# Reading a nanobody interface against a DUF488 protein

The target is a DUF488 domain-containing protein from Dysgonomonas. Its site is built largely from loops and neighboring helices, where hydrophobic side chains lie among lysines and acidic residues.

Target sequence: MTEIRLKRVYDEFDESDGYRILIDRLWPRGIKKESLKLDLWDKDIAPSTELRKWFHSDQSGNWNEFVVRYIAELRATNALPELVENIRGKKTITLLYGAKDPEHNQAVVLKDELKKRVDPV

Starting nanobody (VHH) sequence: QLQLQESGPGLVKPSETLSLTCTVSGGSYGITNFWWGWIRQPPGKGLEWIGHILGDLYSKYEPSLENRVTISVDTSKNQFSLKLSSVTAADTAVYYCARVTALLRFDHRGQGTLVTVSS

Predicted complex (target, then binder):
Amino acid sequence: MTEIRLKRVYDEFDESDGYRILIDRLWPRGIKKESLKLDLWDKDIAPSTELRKWFHSDQSGNWNEFVVRYIAELRATNALPELVENIRGKKTITLLYGAKDPEHNQAVVLKDELKKRVDPV
Amino acid sequence: QLQLQESGPGLVKPSETLSLTCTVSGGSYGITNFWWGWIRQPPGKGLEWIGHILGDLYSKYEPSLENRVTISVDTSKNQFSLKLSSVTAADTAVYYCARVTALLRFDHRGQGTLVTVSS
Repeated sequence: MTEIRLKRVYDEFDESDGYRILIDRLWPRGIKKESLKLDLWDKDIAPSTELRKWFHSDQSGNWNEFVVRYIAELRATNALPELVENIRGKKTITLLYGAKDPEHNQAVVLKDELKKRVDPV
Repeated sequence: QLQLQESGPGLVKPSETLSLTCTVSGGSYGITNFWWGWIRQPPGKGLEWIGHILGDLYSKYEPSLENRVTISVDTSKNQFSLKLSSVTAADTAVYYCARVTALLRFDHRGQGTLVTVSS
């Protein structure tokens, strides 16, 4: 029903991206504010600063634990339910992230959590 | 439901500063989570973009107004504002505040407020 895409903030804008959501806590390095087209900057959905720093100290070694800890953070606040309600009924959304690794980043984790809740049946 | 409401004086004298405030209410997110903008419609004319702002980080203005316009944010009051200095009769218009999308369109707009510049 809702298509959830992942895209780096450094990749080209496309109108087919639909509703564009920045999911980093801080504005991405090297991106001018005027250059990044976004519909929502959801800072509260991002990993905590402490979790992010710990993950980046050894990304490959910390991935499995990062997933568990980030899911725990998402479930500890209202940020995830609020995002689900904001995107409900939208055809396409694109999660924008700064991280370099396309497979081991917070957007991958968040996408899975969103899919479970937007289309629960 | 997200609601935007313009407020401010409806009559401004030439050479003075037009000052409007937009109060944002009813949404799930704060004012720093979106782009916000001001547009206006002079009598008998189409809509004119004035400028927009991302939170309190970055603003961009219509080049012909750039030297006279400031858009700012008050996060504590969930408001953003427009100041347009040195007004003339040409600045008479209905002014609208709005939320700006990634495609630079307005998906929520206030009801508008008429500002008349007259001596």

Nothing here comes from experiment: every structure and outcome is computed. Numbering runs sequentially along each chain, without an antibody scheme. Every swap is made in the binder, on the running best, and lies in one of its binding loops, CDR1, CDR2 or CDR3.

## p.Tyr29Met/p.Ala102Ser

In CDR1, Tyr29 rests against target Leu40, Asp42 and Asn86 and hydrogen-bonds to Asp42. In CDR3, Ala102 meets target Lys37 and Leu38, its backbone bonding to Asp39. Is binding worse or better with methionine and serine in their places?

Far worse, by prediction, and no reliable pose emerges. Either swap could be responsible.

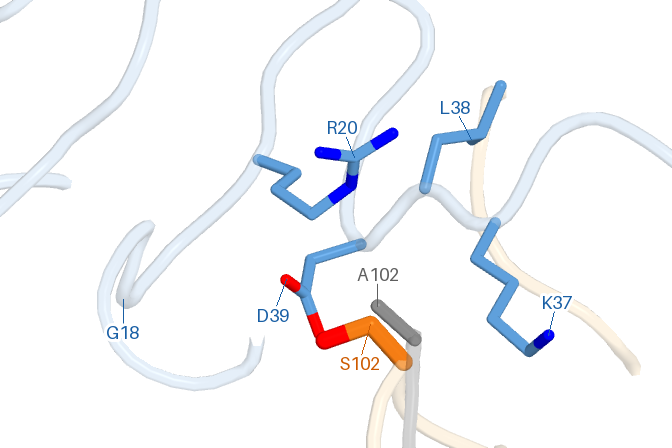
The p.Ala102Ser swap, overlaid on the earlier pose near target Lys37, Leu38 and Asp39, with the old side chain gray, the new orange and target residues blue. The close-ups each come from a single predicted structure, whose polar contacts are dashed; the text goes by what most predictions agree on, which may be fewer bonds.

## p.Asn33Leu

Asn33 in CDR1 pairs backbone to backbone with target Trp41, and its side chain also hydrogen-bonds to that backbone. What is the expected outcome with leucine?

Probably much weaker binding, with no dependable placement on the target. Leucine is similar in size but has no amide, so it likely leaves a polar backbone group without a partner.

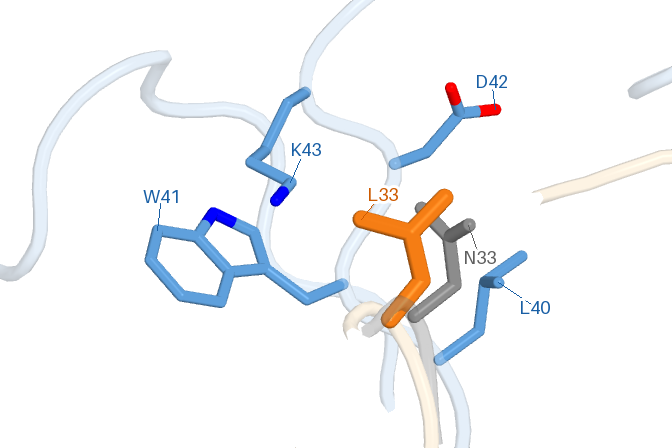
The p.Asn33Leu swap, overlaid on the earlier pose beside target Trp41.

## p.Asn33Arg

Arginine now replaces the same Asn33, partner of target Trp41. How does this variant compare with the running best?

It is predicted to bind more weakly. Arg33 keeps the backbone pairing and forms a salt bridge with target Asp44, but loses the side-chain bond to Trp41 and brings its positive charge near target Lys43. Binder Thr32 also loses its bond to that lysine. These costs seem to outweigh the bridge.

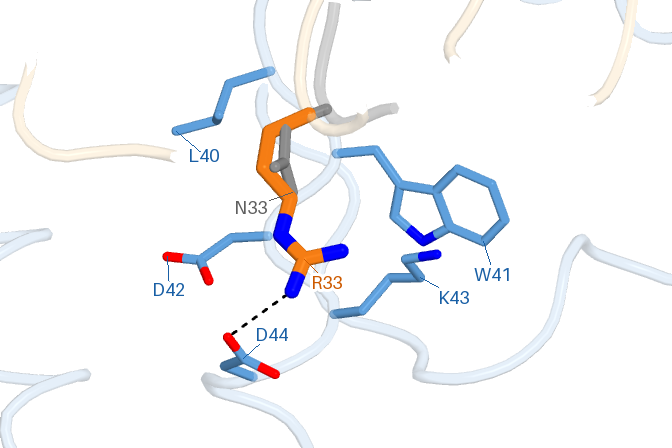
The p.Asn33Arg swap among target Trp41, Lys43 and Asp44.

## p.Tyr58Gly

Tyr58 in CDR2 lies against target Lys33 and Glu34, hydrogen-bonding to the latter. Is a glycine variant worse than the running best?

No, it is predicted to be better, and it is carried forward. Gly58 only grazes target Lys33, while binder Tyr29 gains contact with target Glu82, and binder Trp35 with target Leu38. Removing the ring may let CDR1 settle closer.

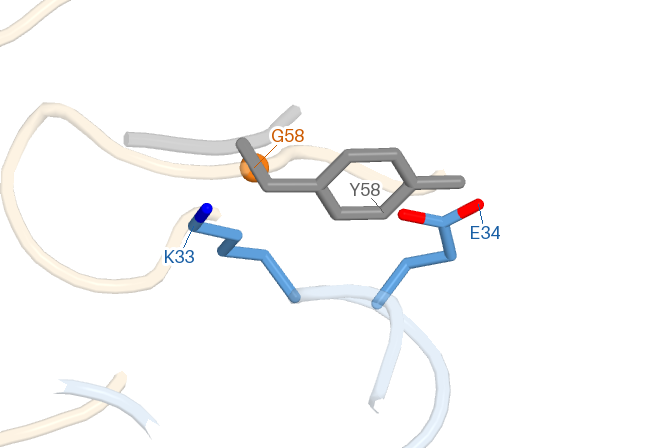
The p.Tyr58Gly swap beside target Lys33 and Glu34.

## p.Tyr29Asn

Binder Tyr29 now touches target Leu40, Asp42, Glu82 and Asn86, with hydrogen bonds to Asp42 and the Leu83 backbone. Which way does binding move with asparagine?

Sharply downward in the prediction, leaving the pose uncertain. A short amide probably cannot cover the surface that the ring does.

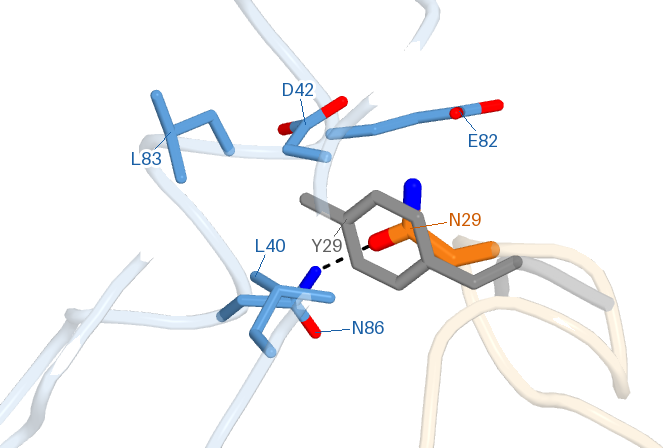
The p.Tyr29Asn swap with target Leu40, Asp42, Glu82 and Asn86.

## p.Thr32Leu/p.Phe34Tyr

In CDR1, Thr32 hydrogen-bonds to target Lys43, and Phe34 leans on target Leu40. Would leucine at 32 and tyrosine at 34 be a step backward?

Yes, predicted binding worsens greatly, and no trustworthy pose remains. Leucine removes a bonding hydroxyl, while tyrosine adds one near a hydrophobic contact. Either change, or both, might do the damage.

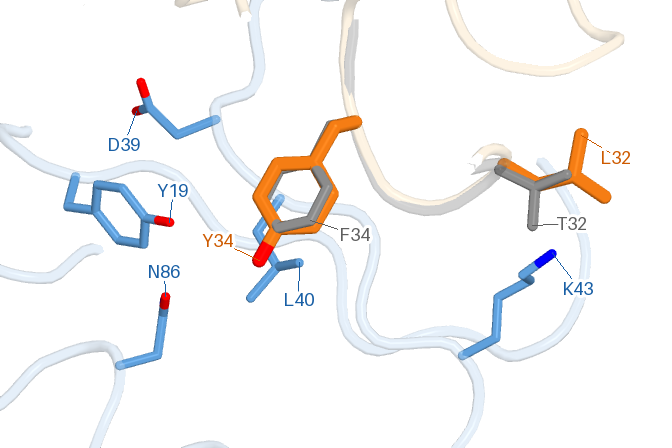
The p.Thr32Leu/p.Phe34Tyr swaps, overlaid on the earlier pose near target Leu40 and Lys43.

## p.Thr32Glu

Binder Thr32 bonds to the positively charged target Lys43. Is binding worse or better with a negatively charged glutamate?

Worse, as modelled. Glu32 merely brushes target Trp41 and Lys43 and forms no salt bridge, while binder Tyr29 loses its packing against target Asp42. The longer side chain probably misses the geometry that threonine achieves.

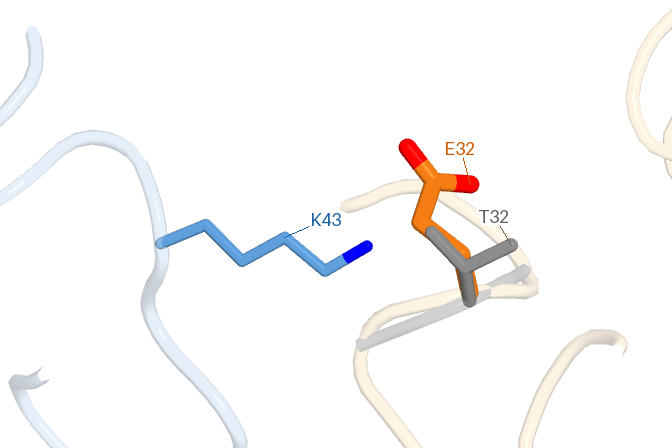
The p.Thr32Glu swap beside target Lys43.

## p.Asn33Met/p.Leu103Arg

Binder Asn33 holds the backbone of target Trp41, and Leu103 in CDR3 touches target Phe13 and Glu15. What should we expect from methionine at 33 with arginine at 103?

Probably greatly diminished binding, with no convincing pose. Losing the amide is a plausible cause, given the earlier leucine result, but the effects cannot be separated here.

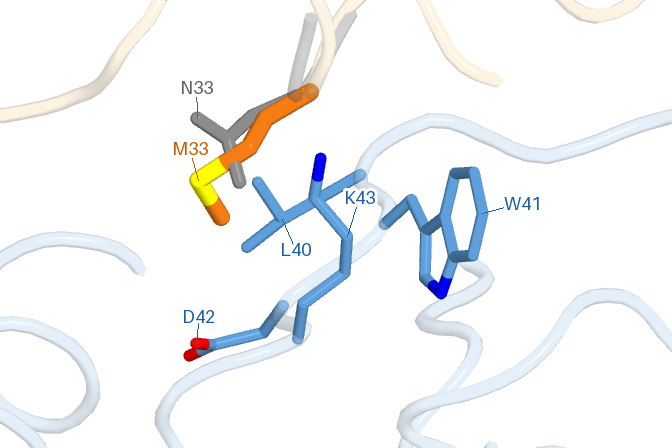
The p.Asn33Met swap, overlaid on the earlier pose near target Trp41 and Lys43.

## p.Tyr29His

Binder Tyr29 spans target Leu40, Glu82 and Asn86 and bonds to Asp42 and the Leu83 backbone. How does a histidine variant compare?

It is predicted to bind about as well, and the running best keeps tyrosine. His29 preserves the packing on Leu40, Glu82 and Asn86 and the bond to Asp42. Its backbone bonds to target Glu82, and binder Ser28 bonds to target Asn86. An aromatic ring bearing a polar group appears to suffice.

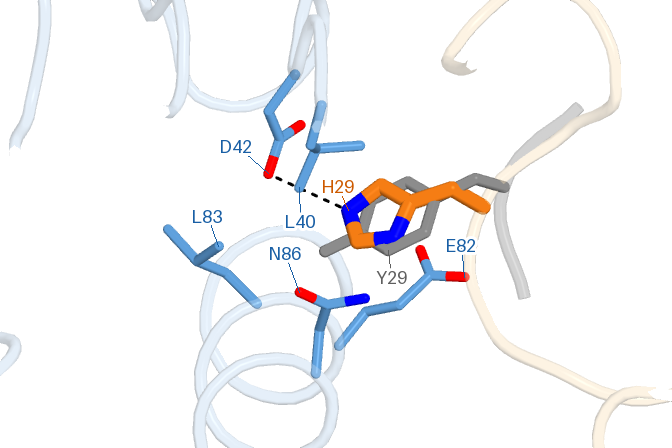
The p.Tyr29His swap among target Leu40, Asp42, Glu82 and Asn86.

## p.Leu57Ile/p.Leu103Gly

Leu57 in CDR2 contacts target Trp27, Lys33 and Trp41, while binder Leu103 meets target Phe13 and Glu15. Is the variant with isoleucine at 57 and glycine at 103 worse?

No, computed binding is better, and both swaps join the running best. Ile57 stays against target Lys33 and Trp41, and Gly103 scarcely reaches Phe13. The contacts do not explain the gain, and neither swap can claim it alone.

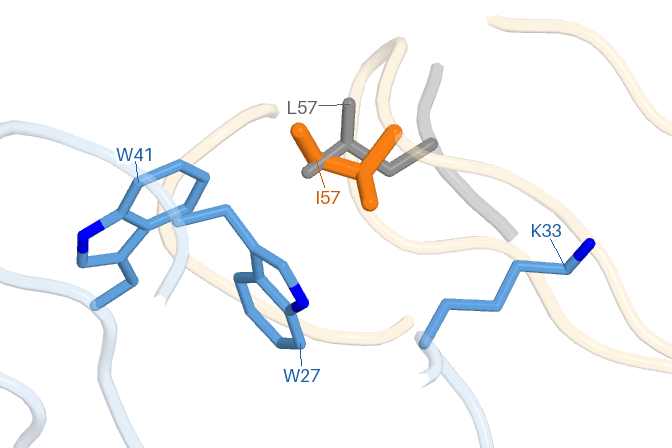
The p.Leu57Ile swap with target Trp27, Lys33 and Trp41.

## p.Tyr29Gln

Binder Tyr29 still lies across target Leu40, Glu82 and Asn86 and bonds to Asp42. In which direction does glutamine move binding?

Steeply downward, the prediction says, with no settled pose. Glutamine reaches farther than asparagine yet also fares badly, suggesting that polarity and reach cannot replace a ring.

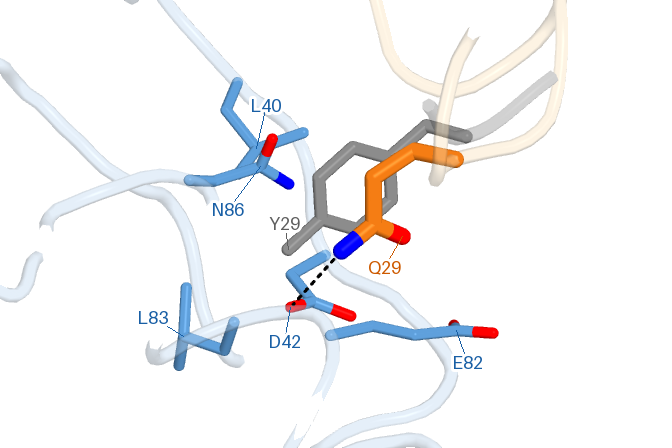
The p.Tyr29Gln swap near target Leu40, Asp42 and Asn86.

## p.Asn33Leu, revisited

With Ile57, Gly58 and Gly103 in the binder, its Asn33 still bonds to the backbone of target Trp41. Would leucine be a step backward in this setting?

Yes, a large one in predicted binding, again without a reliable pose. Gains elsewhere apparently cannot compensate for the missing amide.

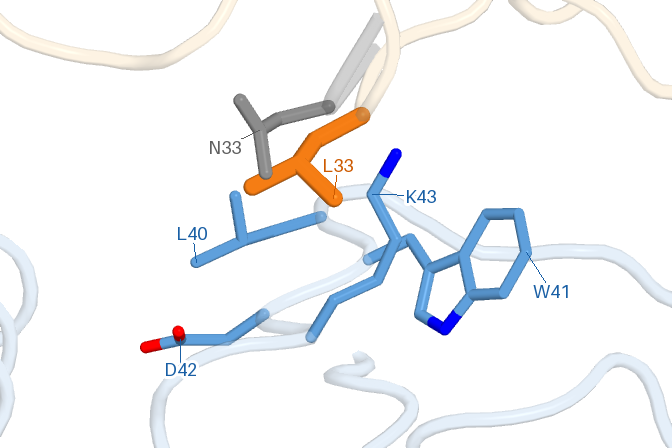
The p.Asn33Leu swap, overlaid on the earlier pose by target Leu40 through Lys43.

## p.Asn33Phe/p.Val100Phe

Binder Asn33 pairs with target Trp41, whereas Val100 in CDR3 has no consistent target contact. Is binding better or worse with phenylalanine at both?

Much worse, as computed, and the placement is doubtful. A ring at 33 cannot supply the amide's hydrogen bond, though bulk at 100 could also disturb CDR3.

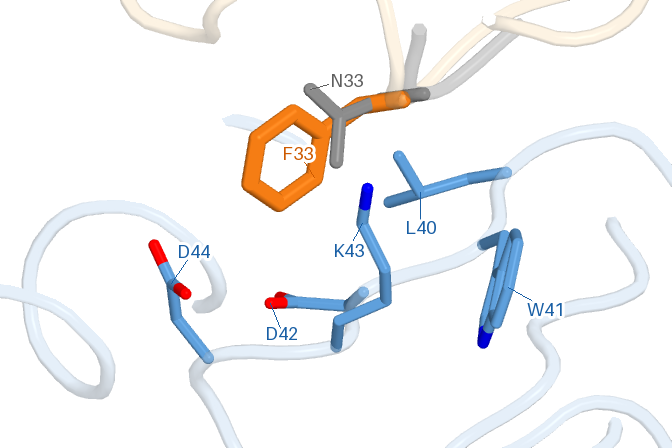
The p.Asn33Phe swap near target Trp41, Lys43 and Asp44.

## p.Gly103Arg

Binder Gly103 makes only glancing contact with target Phe13. What is the likely outcome with arginine?

Probably diminished binding. Arg103 nevertheless forms a salt bridge with target Glu15 and bonds to the backbones of Glu15 and Gly18. These contacts do not account for the loss, although immobilizing a long charged side chain and stripping away its water may cost more than they repay.

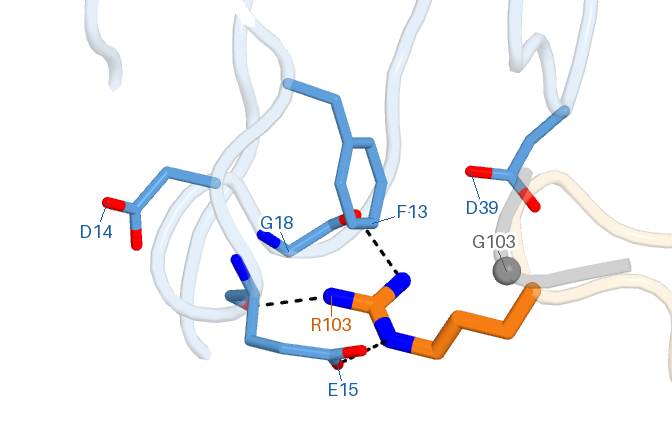
The p.Gly103Arg swap with target Phe13, Glu15 and Gly18.

## p.Tyr29Asn/p.Asn33Tyr

Binder Tyr29 bonds to target Asp42, and binder Asn33 to target Trp41. How does the variant bind when these side chains trade places?

Far more weakly than the running best, by prediction, with no credible pose. Asparagine at 29 is already unfavorable alone, so the share of tyrosine at 33 is unknown.

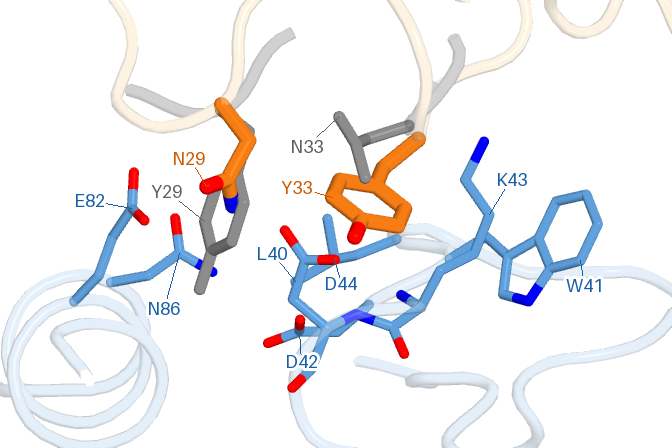
The p.Tyr29Asn/p.Asn33Tyr swaps, overlaid on the earlier pose near target Trp41, Asp42 and Asn86.

## p.Tyr29Met

Binder Tyr29 combines packing on target Leu40, Glu82 and Asn86 with a bond to Asp42. Is methionine, now on its own, worse than the running best?

Yes, modelled binding is far worse, and the pose is unresolved. Flexible hydrophobic bulk seems a poor substitute for a flat ring that can hydrogen-bond.

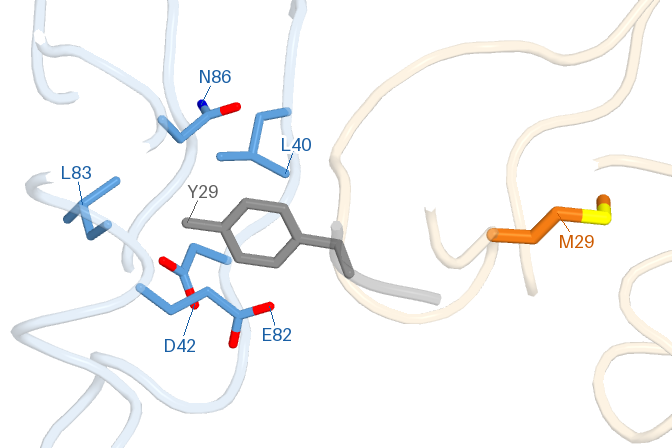
The p.Tyr29Met swap, overlaid on the earlier pose near target Leu40, Asp42 and Glu82.

## p.Trp35Glu

Trp35 in CDR1 presses against target Lys33, Glu34 and Leu38. Which way does binding move with glutamate?

Upward, in the prediction, making this the running best. Glu35 forms a salt bridge with target Lys33, which also gains a hydrogen bond from binder His52 and packing from binder Leu54. A smaller, oppositely charged neighbor probably accommodates the lysine better than the bulky indole does.

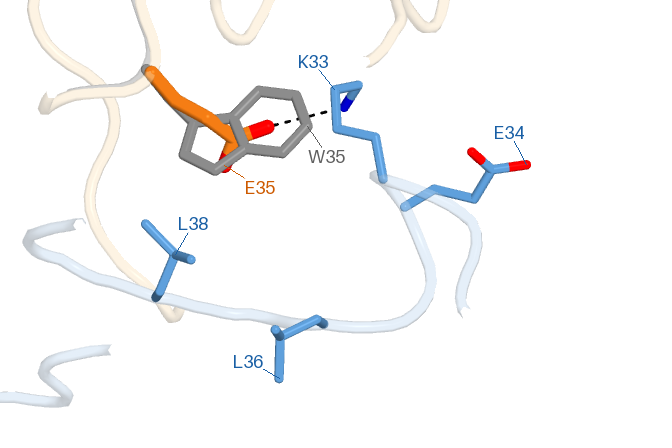
The p.Trp35Glu swap beside target Lys33, Glu34 and Leu38.

## p.Tyr29Phe/p.Ala102Arg

Binder Tyr29 bonds to target Asp42, while binder Ala102 nestles among target Arg20, Lys37 and Leu38, its backbone bonding to Asp39. Would phenylalanine at 29 and arginine at 102 set the binder back?

Yes, predicted binding worsens greatly. The pose shifts, leaving Phe29 without a lasting contact and Arg102 just skimming target Asn86. The missing hydroxyl, crowding at 102, or both may be responsible.

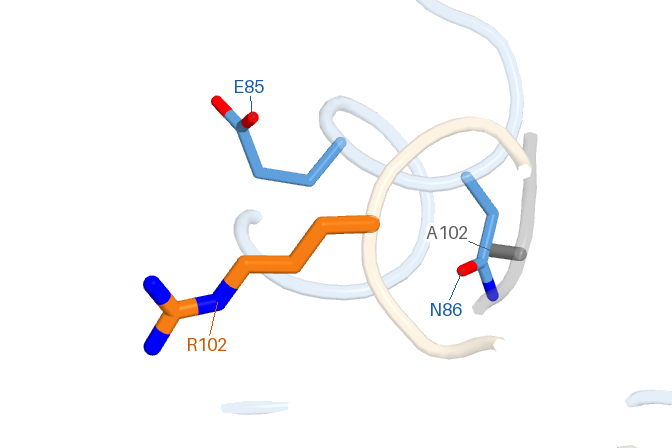
The p.Ala102Arg swap near target Glu85 and Asn86, with the old binder overlaid on the new pose.

## The resulting design

The best design overall carries p.Trp35Glu/p.Leu57Ile/p.Tyr58Gly/p.Leu103Gly. It is predicted to bind far better than the start, through a confidently modelled interface.

Final sequence: QLQLQESGPGLVKPSETLSLTCTVSGGSYGITNFEWGWIRQPPGKGLEWIGHILGDIGSKYEPSLENRVTISVDTSKNQFSLKLSSVTAADTAVYYCARVTAGLRFDHRGQGTLVTVSS

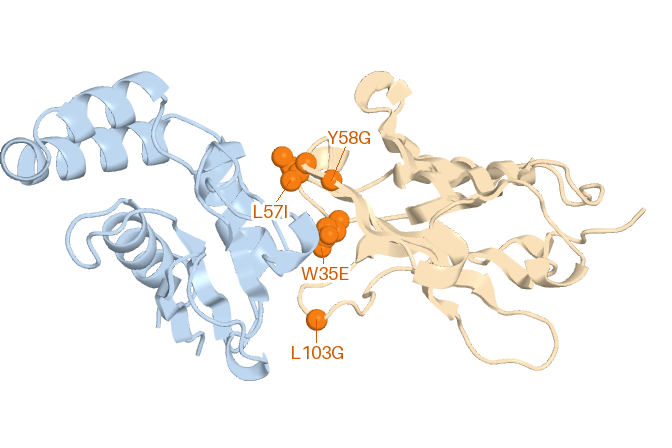
The whole final complex, with the target pale blue, the binder pale orange and side chains that differ from the start as orange spheres.

## What this target wants

The predictions favor an interface anchored by CDR1. Binder position 29 prefers a hydrogen-bonding ring, tyrosine or histidine, that covers target Leu40 and reaches Asp42. Position 33 prefers asparagine, which engages the target Trp41 backbone through both backbone and side chain. Threonine at 32 suits target Lys43 better than glutamate does, while glutamate at 35 complements target Lys33.

Around this core, the favored design sets binder Phe34 on target Leu40, and binder Leu54 and Ile57 against target Trp27, Lys33 and Trp41. It keeps binder positions 58, 102 and 103 small, although the evidence at 102 comes only from paired swaps.

The predictions argue against losing the ring at 29 or the amide at 33, and against adding arginine at 33 or 103 for the sake of a salt bridge. Against this target, a new charge pair is no guarantee of better predicted binding, and giving up a contact can help.